The target is the BRCT domain of DNA ligase from Buchnera aphidicola subsp. Baizongia pistaciae. The site spans the edge of its β-sheet, the neighbouring helices and the N-terminal loop, and the binder is a nanobody. All structures and binding effects described here are computed rather than measured.

Target sequence: DNNNTLFRKKIVFSGSFSNFSRSKIIELSKKLGIIVVSSVSKSVDYIIIGKKPGRKLIKAKKFSIPGIYEKEFLNIINVYL

Starting nanobody: EVQLVESGGGLVQPGGSLRLSCAASGRISFILSMAWYRQAPGKGRELVAGIRGSVNPRYADSVKGRFTISRDNAKNTLYLQMNSLRPEDTAVYYCAALVLVPAESPGEFRFFGKYWGQGTLVTVSS

Folding the sequences together gives this model.
Amino acid sequence: DNNNTLFRKKIVFSGSFSNFSRSKIIELSKKLGIIVVSSVSKSVDYIIIGKKPGRKLIKAKKFSIPGIYEKEFLNIINVYL
Amino acid sequence: EVQLVESGGGLVQPGGSLRLSCAASGRISFILSMAWYRQAPGKGRELVAGIRGSVNPRYADSVKGRFTISRDNAKNTLYLQMNSLRPEDTAVYYCAALVLVPAESPGEFRFFGKYWGQGTLVTVSS
Repeated sequence: DNNNTLFRKKIVFSGSFSNFSRSKIIELSKKLGIIVVSSVSKSVDYIIIGKKPGRKLIKAKKFSIPGIYEKEFLNIINVYL
Repeated sequence: EVQLVESGGGLVQPGGSLRLSCAASGRISFILSMAWYRQAPGKGRELVAGIRGSVNPRYADSVKGRFTISRDNAKNTLYLQMNSLRPEDTAVYYCAALVLVPAESPGEFRFFGKYWGQGTLVTVSS
């Protein structure tokens, strides 16, 4: 479905989510038409930040890729309301 | 600085209607989402209605069919039309937004922050 703010946006995950496995949150994101990639490049629109984010966050900072924290991302994709 | 200013609250009889507005202003690059929350006395803050971009609004079960959320992107203004009001709708209503502010310098890391308005009181009573 193309009726969400992140439709066709390229995102990368960094860190762990409290209530969802990485594979589950990727699955949900793809169903919403969000493009999920595994590595950071200049073409990435947003980095989604969970707990204890790693090297991906460092690279996102270098490319000035804005971040969205876990709680706010889950709200956007309507997982928790 | 980012500011969210609510208006439209007041005292209304059961069955009545009110329209809430929330205007966003200040240093804003992009507003990713906006929502209405409410907090009744002695209770926690709960989501009432949310809008993600221009489509797919979401409502709490207790307000479905009675409340309508909408957003004017050109004005950065969120609305909540509240119909068939009940005493249990009495609460302070808060606007919230997920906002990206402009970078202050090259290379500054930015992330979307959540901003809240001051709240507007809605009282539904005879």

Numbering is sequential along each chain and follows no antibody scheme. Each variant is built on the running best, initially the starting nanobody, and compared with it. All substitutions are in the binder.

The first variant changes Arg58 to Val in CDR2 and Lys114 to His in CDR3. Arg58 hydrogen-bonds to target Asn78, and Lys114 forms a salt bridge with target Glu72. The pair is predicted to be damaging. No reliable complex emerges, and the loss of either polar interaction could be responsible.

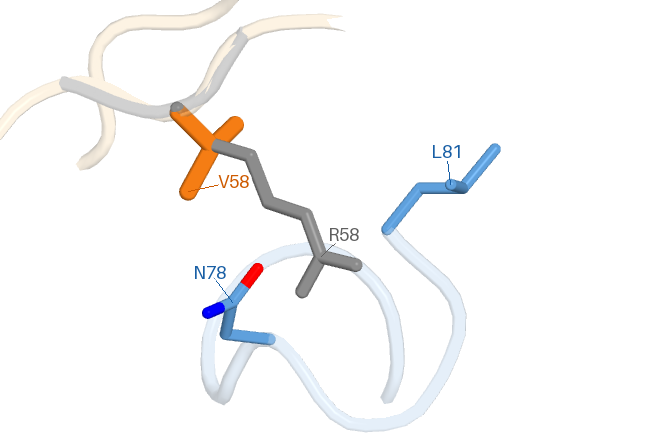
Arg58 to Val, overlaid on the earlier pose near target Asn78 and Leu81, with the old side chain gray, the new one orange and target residues blue. Throughout, dashed lines are the polar contacts of just the one model drawn; a bond that most other predictions lack is treated as absent in the text.

Leu32 to Tyr is combined with Arg58 to Lys. Leu32, in CDR1, rests against target Thr5, Ile68 and Ile76, while Arg58 meets target Asn78. This variant is predicted to bind far more weakly and cannot be placed with confidence. Tyrosine may be too bulky for the largely aliphatic patch that leucine occupies.

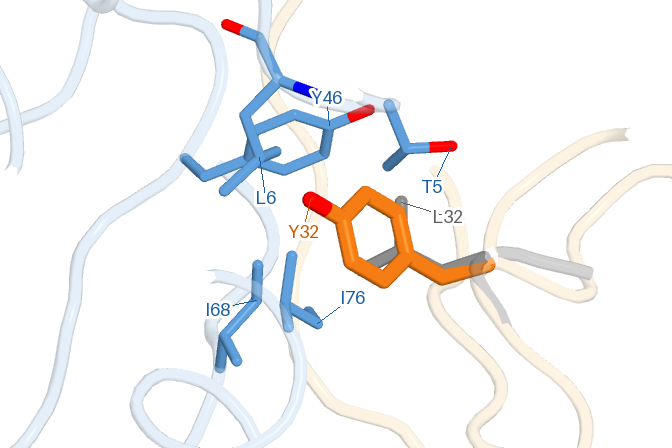
Leu32 to Tyr, overlaid on the earlier pose, with target Thr5, Leu6, Tyr46, Ile68 and Ile76.

Leu32 to Ser alters the same contact, alongside Val55 to Leu at a CDR2 residue touching target Asn3. A much weaker binder is expected. Its binding mode is uncertain, but a small, polar serine would plausibly leave the target's isoleucines uncovered.

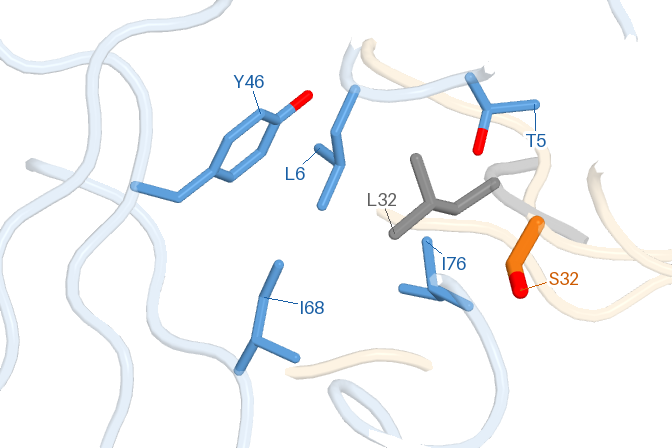
Leu32 to Ser, with target Thr5, Leu6, Tyr46, Ile68 and Ile76.

Arg52 to Gln in CDR2 accompanies Phe109 to Trp in CDR3. Arg52 touches target Ile76 and hydrogen-bonds to its backbone, and Phe109 lies among target Ile47, Leu57, Ala60 and Lys61. The variant is predicted to bind more tightly and becomes the running best. Gln52 now meets target Asn4, Thr5 and Tyr80. Trp109 contacts target Ile49, Leu57, Lys61 and Gly67 and hydrogen-bonds to the backbone of Ile65. The indole offers a broader surface and a donor that phenylalanine lacks, although either substitution could account for the gain.

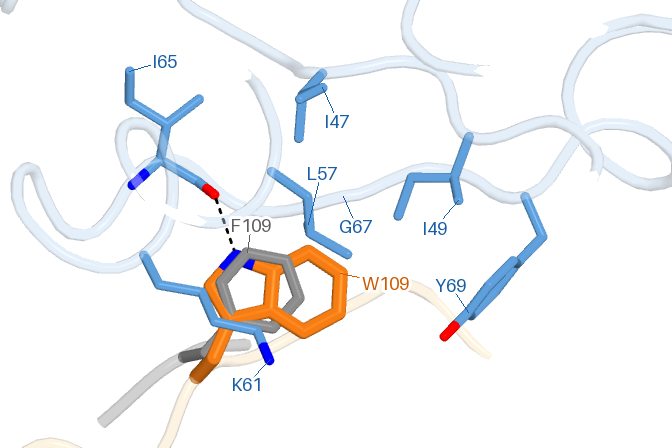
Phe109 to Trp, with target Ile47, Ile49, Leu57, Lys61, Ile65, Gly67 and Tyr69.

On this background, Leu32 to His is paired with Asn56 to Tyr. Leu32 still covers target Thr5, Ile68 and Ile76, whereas Asn56 in CDR2 only grazes target Asn3. The combination is predicted to be severely damaging, and no dependable pose results. A polar imidazole is probably a poor match for the hydrophobic patch.

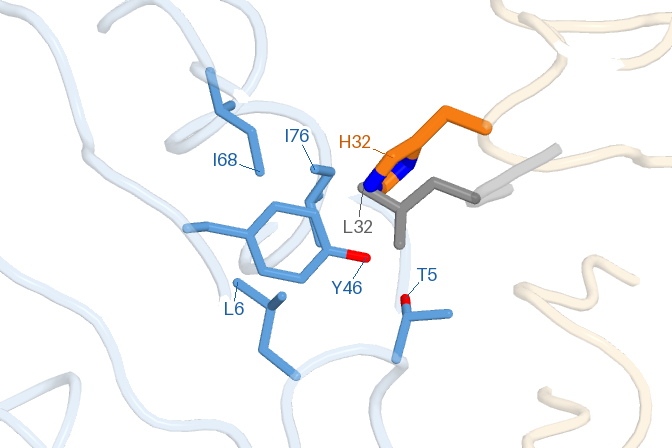
Leu32 to His, with target Thr5, Leu6, Tyr46, Ile68 and Ile76.

Arg110 to Tyr and Phe112 to Ile both fall in CDR3. Both original residues form main-chain hydrogen bonds with target Gly67, and Phe112 also lies against target Tyr46, Pro66 and Ile68. The variant is expected to be a far weaker binder. The nanobody docks differently, with Tyr110 on target Lys31 and Ile112 on target Leu32, suggesting that the original side chains help hold CDR3 along the sheet edge.

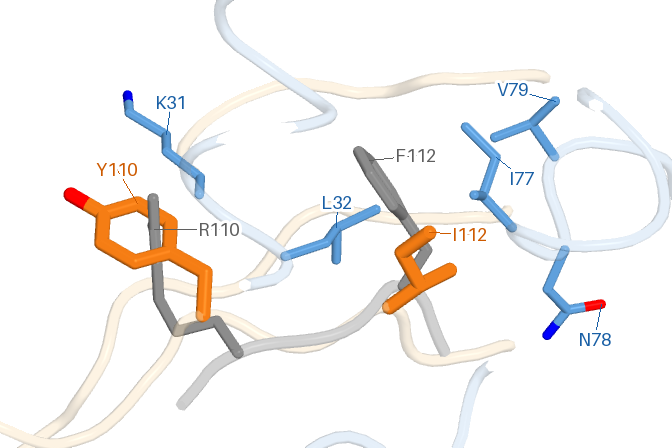
Phe112 to Ile and Arg110 to Tyr, with the earlier binder overlaid on the variant's pose beside target Lys31, Leu32, Ile77, Asn78 and Val79.

Leu32 to Ala and Phe112 to Leu change two side chains that share target Ile68 as a contact. Together they are predicted to be strongly damaging, leaving no well-defined complex. Shrinking both probably removes hydrophobic cover around Ile68, though their contributions cannot be separated.

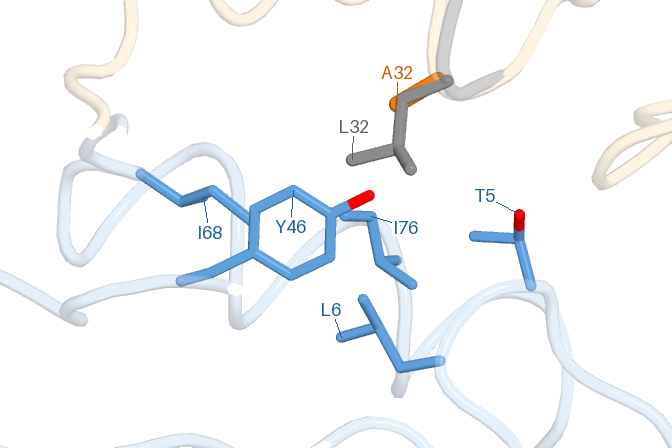
Leu32 to Ala, overlaid on the earlier pose, with target Thr5, Leu6, Tyr46, Ile68 and Ile76.

In CDR2, Gln52 to Ser is made with Gly53 to Tyr. Gln52 touches target Asn4, Thr5 and Tyr80, while Gly53 has no persistent partner. This nanobody is predicted to bind much more weakly. Ser52 makes no lasting contact and Tyr53 merely brushes target Thr5, so the added ring apparently fails to replace what glutamine supplies.

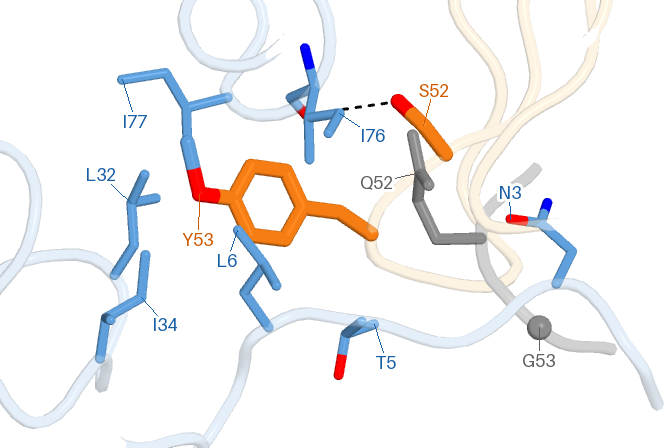
Gln52 to Ser and Gly53 to Tyr, with target Asn3, Thr5, Leu6, Leu32, Ile34, Ile76 and Ile77.

Ser33 to Leu in CDR1 is combined with Lys114 to Met. Ser33 has no consistent target contact, and Lys114 lies against target Glu72. The result is expected to be a stronger binder, and both substitutions are carried forward. Leu33 reaches target Ile76 and Val79, and Met114 settles on target Asn75. Elsewhere, binder Leu32 gains target Leu6, while binder Phe112 loses target Pro66. Burial of the hydrophobic face of the C-terminal helix is a likely reason, but neither substitution is tested alone.

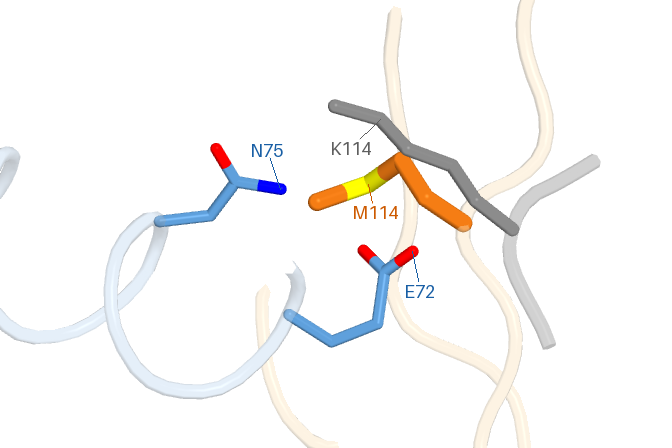
Lys114 to Met, with target Glu72 and Asn75.

Trp109 to Phe comes with Phe112 to Val. Trp109 contacts target Ile49, Leu57, Lys61 and Gly67 and bonds to the Ile65 backbone, while Phe112 covers target Tyr46 and Ile68. These substitutions are predicted to be damaging. Phe109 fills much the same site without the hydrogen bond, and Val112 keeps target Gly67 and Ile68 but loses Tyr46. Either loss may outweigh a new contact between binder Phe111 and target Ile49.

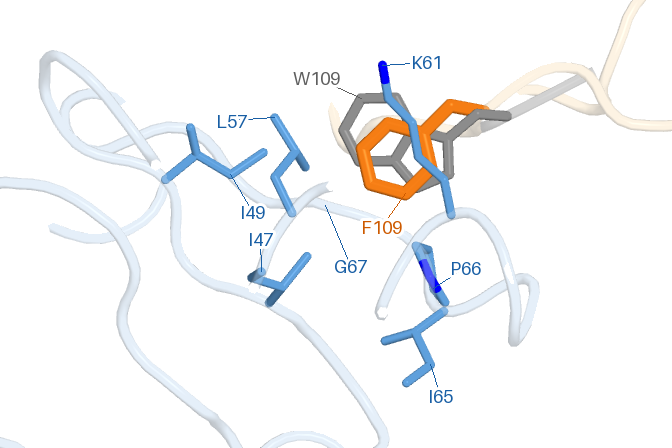
Trp109 to Phe, with target Ile47, Ile49, Leu57, Lys61, Ile65, Pro66 and Gly67.

Asn56 to Ser is paired with Arg110 to Tyr. In the running best, Asn56 touches target Tyr80 and bonds to it through its own backbone, while Arg110 pairs with target Gly67. The variant is predicted to bind far more weakly. Ser56 scarcely reaches Tyr80. Tyr110 keeps the main-chain bond and adds target Pro66, but binder Trp109 loses Gly67. Loosening at both ends of the interface may explain the result.

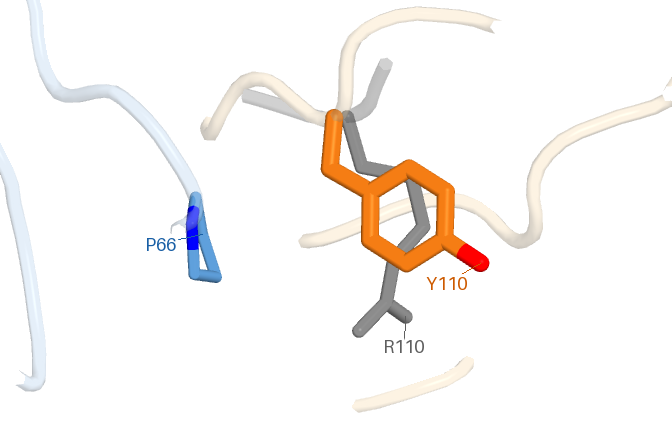
Arg110 to Tyr, with target Pro66.

Ser54 to Asn changes a CDR2 residue with no stable target contact. The substitution is predicted to be tolerated, with binding essentially unchanged, and the running best keeps serine. Asn54 touches and hydrogen-bonds to target Asp1. A bond to a presumably mobile, solvated chain terminus may be worth little.

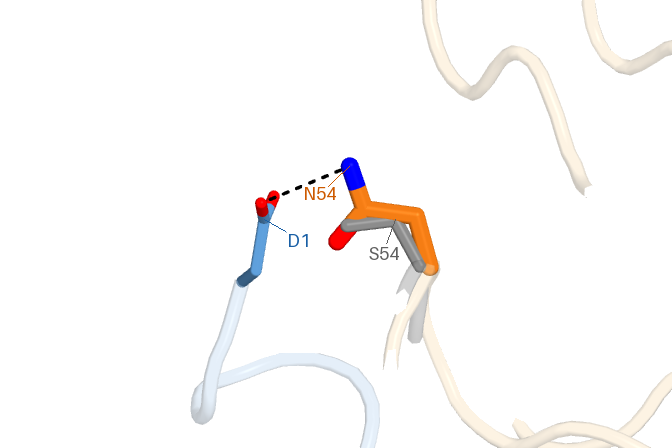
Ser54 to Asn, with target Asp1.

Arg58 to Tyr accompanies Phe111 to Asn. Arg58 now lies against target Val79 and Tyr80 and bonds to the Tyr80 backbone, while Phe111 in CDR3 covers target Gly67 and Tyr69. A much weaker binder is expected. Tyr58 retains only Val79, and binder Gln52 and Asn56 lose their backbone bonds to Tyr80, although Gln52 gains a bond to target Ile76 and binder Val55 meets target Asn3 and Asn4. Asn111 keeps the same neighbours with less nonpolar surface, which may compound the disturbance around Tyr80.

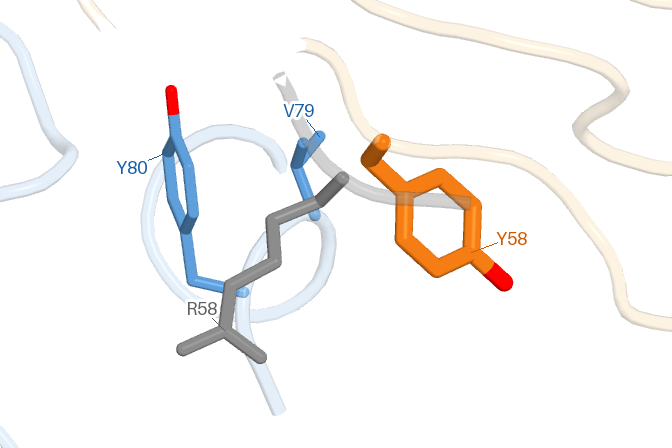
Arg58 to Tyr, with target Val79 and Tyr80.

Phe30 to Met changes a CDR1 residue that only skims target Asn3, Asn4 and Tyr46. It is predicted to be advantageous and joins the running best. Met30 makes a firmer contact with Asn4, perhaps because a flexible chain fits this loop better than a rigid ring. Here the gain belongs to a single substitution.

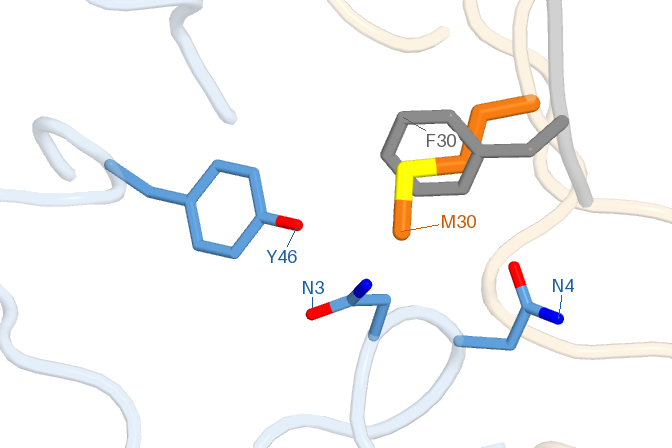
Phe30 to Met, with target Asn3, Asn4 and Tyr46.

Gln52 to His is combined with Met114 to Gln. Gln52 contacts target Thr5 and Tyr80 and bonds to the Leu6 backbone, and Met114 rests on target Asn75. The pair is predicted to be highly damaging. His52 bonds to the backbone of target Asn4 in place of Leu6, binder Asn56 loses its bond to Tyr80, and Gln114 only grazes target Glu72 and Asn75. Both the rearranged hydrogen bonds and the looser helix contact could contribute.

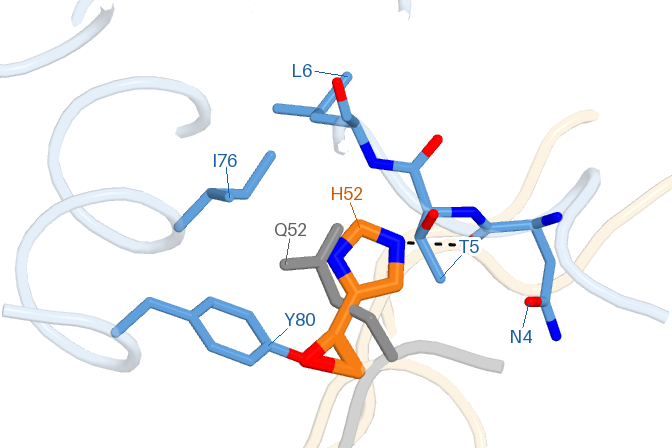
Gln52 to His, with target Asn4, Thr5, Leu6, Ile76 and Tyr80.

Leu33 to Gln and Met114 to Tyr both face the target's C-terminal helix, where Leu33 touches Ile76 and Val79 and Met114 touches Asn75. The variant is predicted to bind more weakly. Those contacts persist, Tyr114 adds target Glu72, and binder Gln52 gains a bond to target Thr5. The contacts alone do not explain the outcome, though burying an amide against aliphatic residues may be costly.

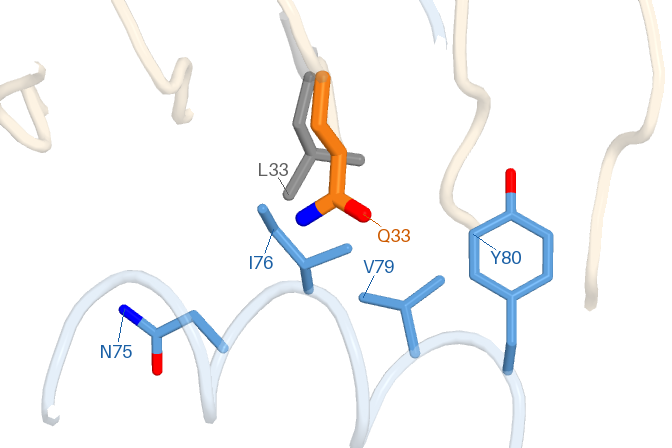
Leu33 to Gln, with target Asn75, Ile76, Val79 and Tyr80.

Leu33 to Phe is made with Phe112 to His, replacing the residues over target Ile76 and Val79 and over target Tyr46 and Ile68, respectively. This design is expected to be a far weaker binder. Both new residues keep the same partners, and binder Asn56 gains target Phe7, so lost contacts offer no explanation. Crowding at position 33 or polarity at 112 might be responsible.

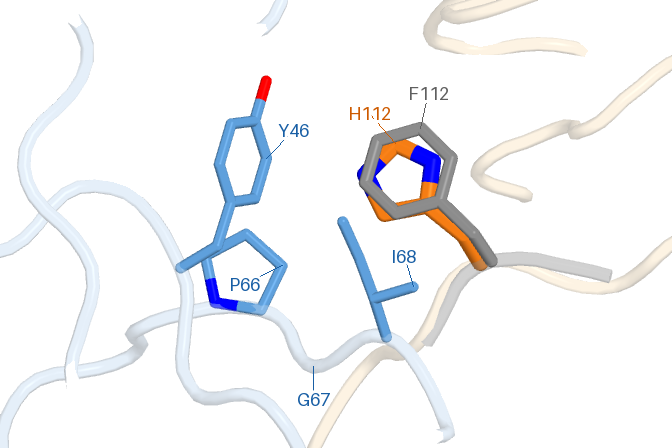
Phe112 to His, with target Tyr46, Pro66, Gly67 and Ile68.

The best design overall carries Phe30 to Met, Ser33 to Leu, Arg52 to Gln, Phe109 to Trp and Lys114 to Met. It is predicted to bind far more tightly than the starting nanobody, and its interface is modelled with confidence.

Final nanobody: EVQLVESGGGLVQPGGSLRLSCAASGRISMILLMAWYRQAPGKGRELVAGIQGSVNPRYADSVKGRFTISRDNAKNTLYLQMNSLRPEDTAVYYCAALVLVPAESPGEWRFFGMYWGQGTLVTVSS

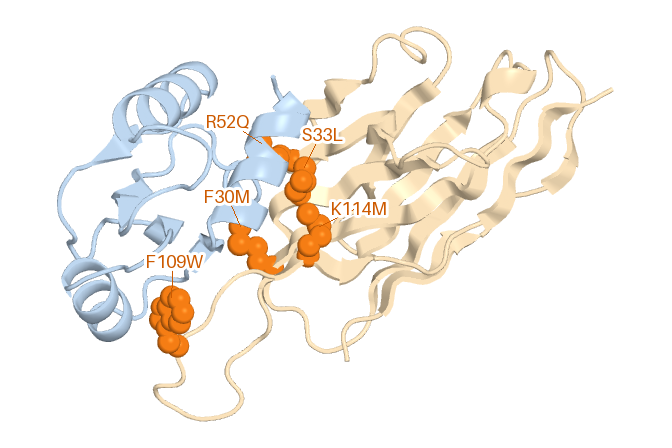
The final complex, with the target pale blue, the binder pale orange and side chains that differ from the start as orange spheres.

The predictions favour a binder whose CDR3 backbone, at positions 110 and 112, pairs with target Gly67 amid large aromatic side chains. Trp109 sits by target Ile49, Leu57 and Lys61, Phe111 on target Tyr69, and Phe112 on target Tyr46 and Ile68. They also favour medium-sized nonpolar residues against the target's C-terminal helix and N-terminal loop: Leu32 and Leu33 around target Ile76, Met114 on target Asn75 and Met30 on target Asn4. In CDR2 the preferred residues are polar, with Gln52 bonding to the backbone of target Leu6 and joining Asn56 and Arg58 around target Tyr80.

The predictions disfavour variants with small, polar or aromatic residues at binder position 32, glutamine or phenylalanine at 33, tyrosine at 110, or aliphatic residues or histidine at 112, as well as those that loosen CDR2 around target Tyr80. Because these substitutions all come in pairs, the individual preferences remain inferences. An added contact does not by itself improve predicted binding, which appears to depend more on matching side-chain size and polarity to each patch.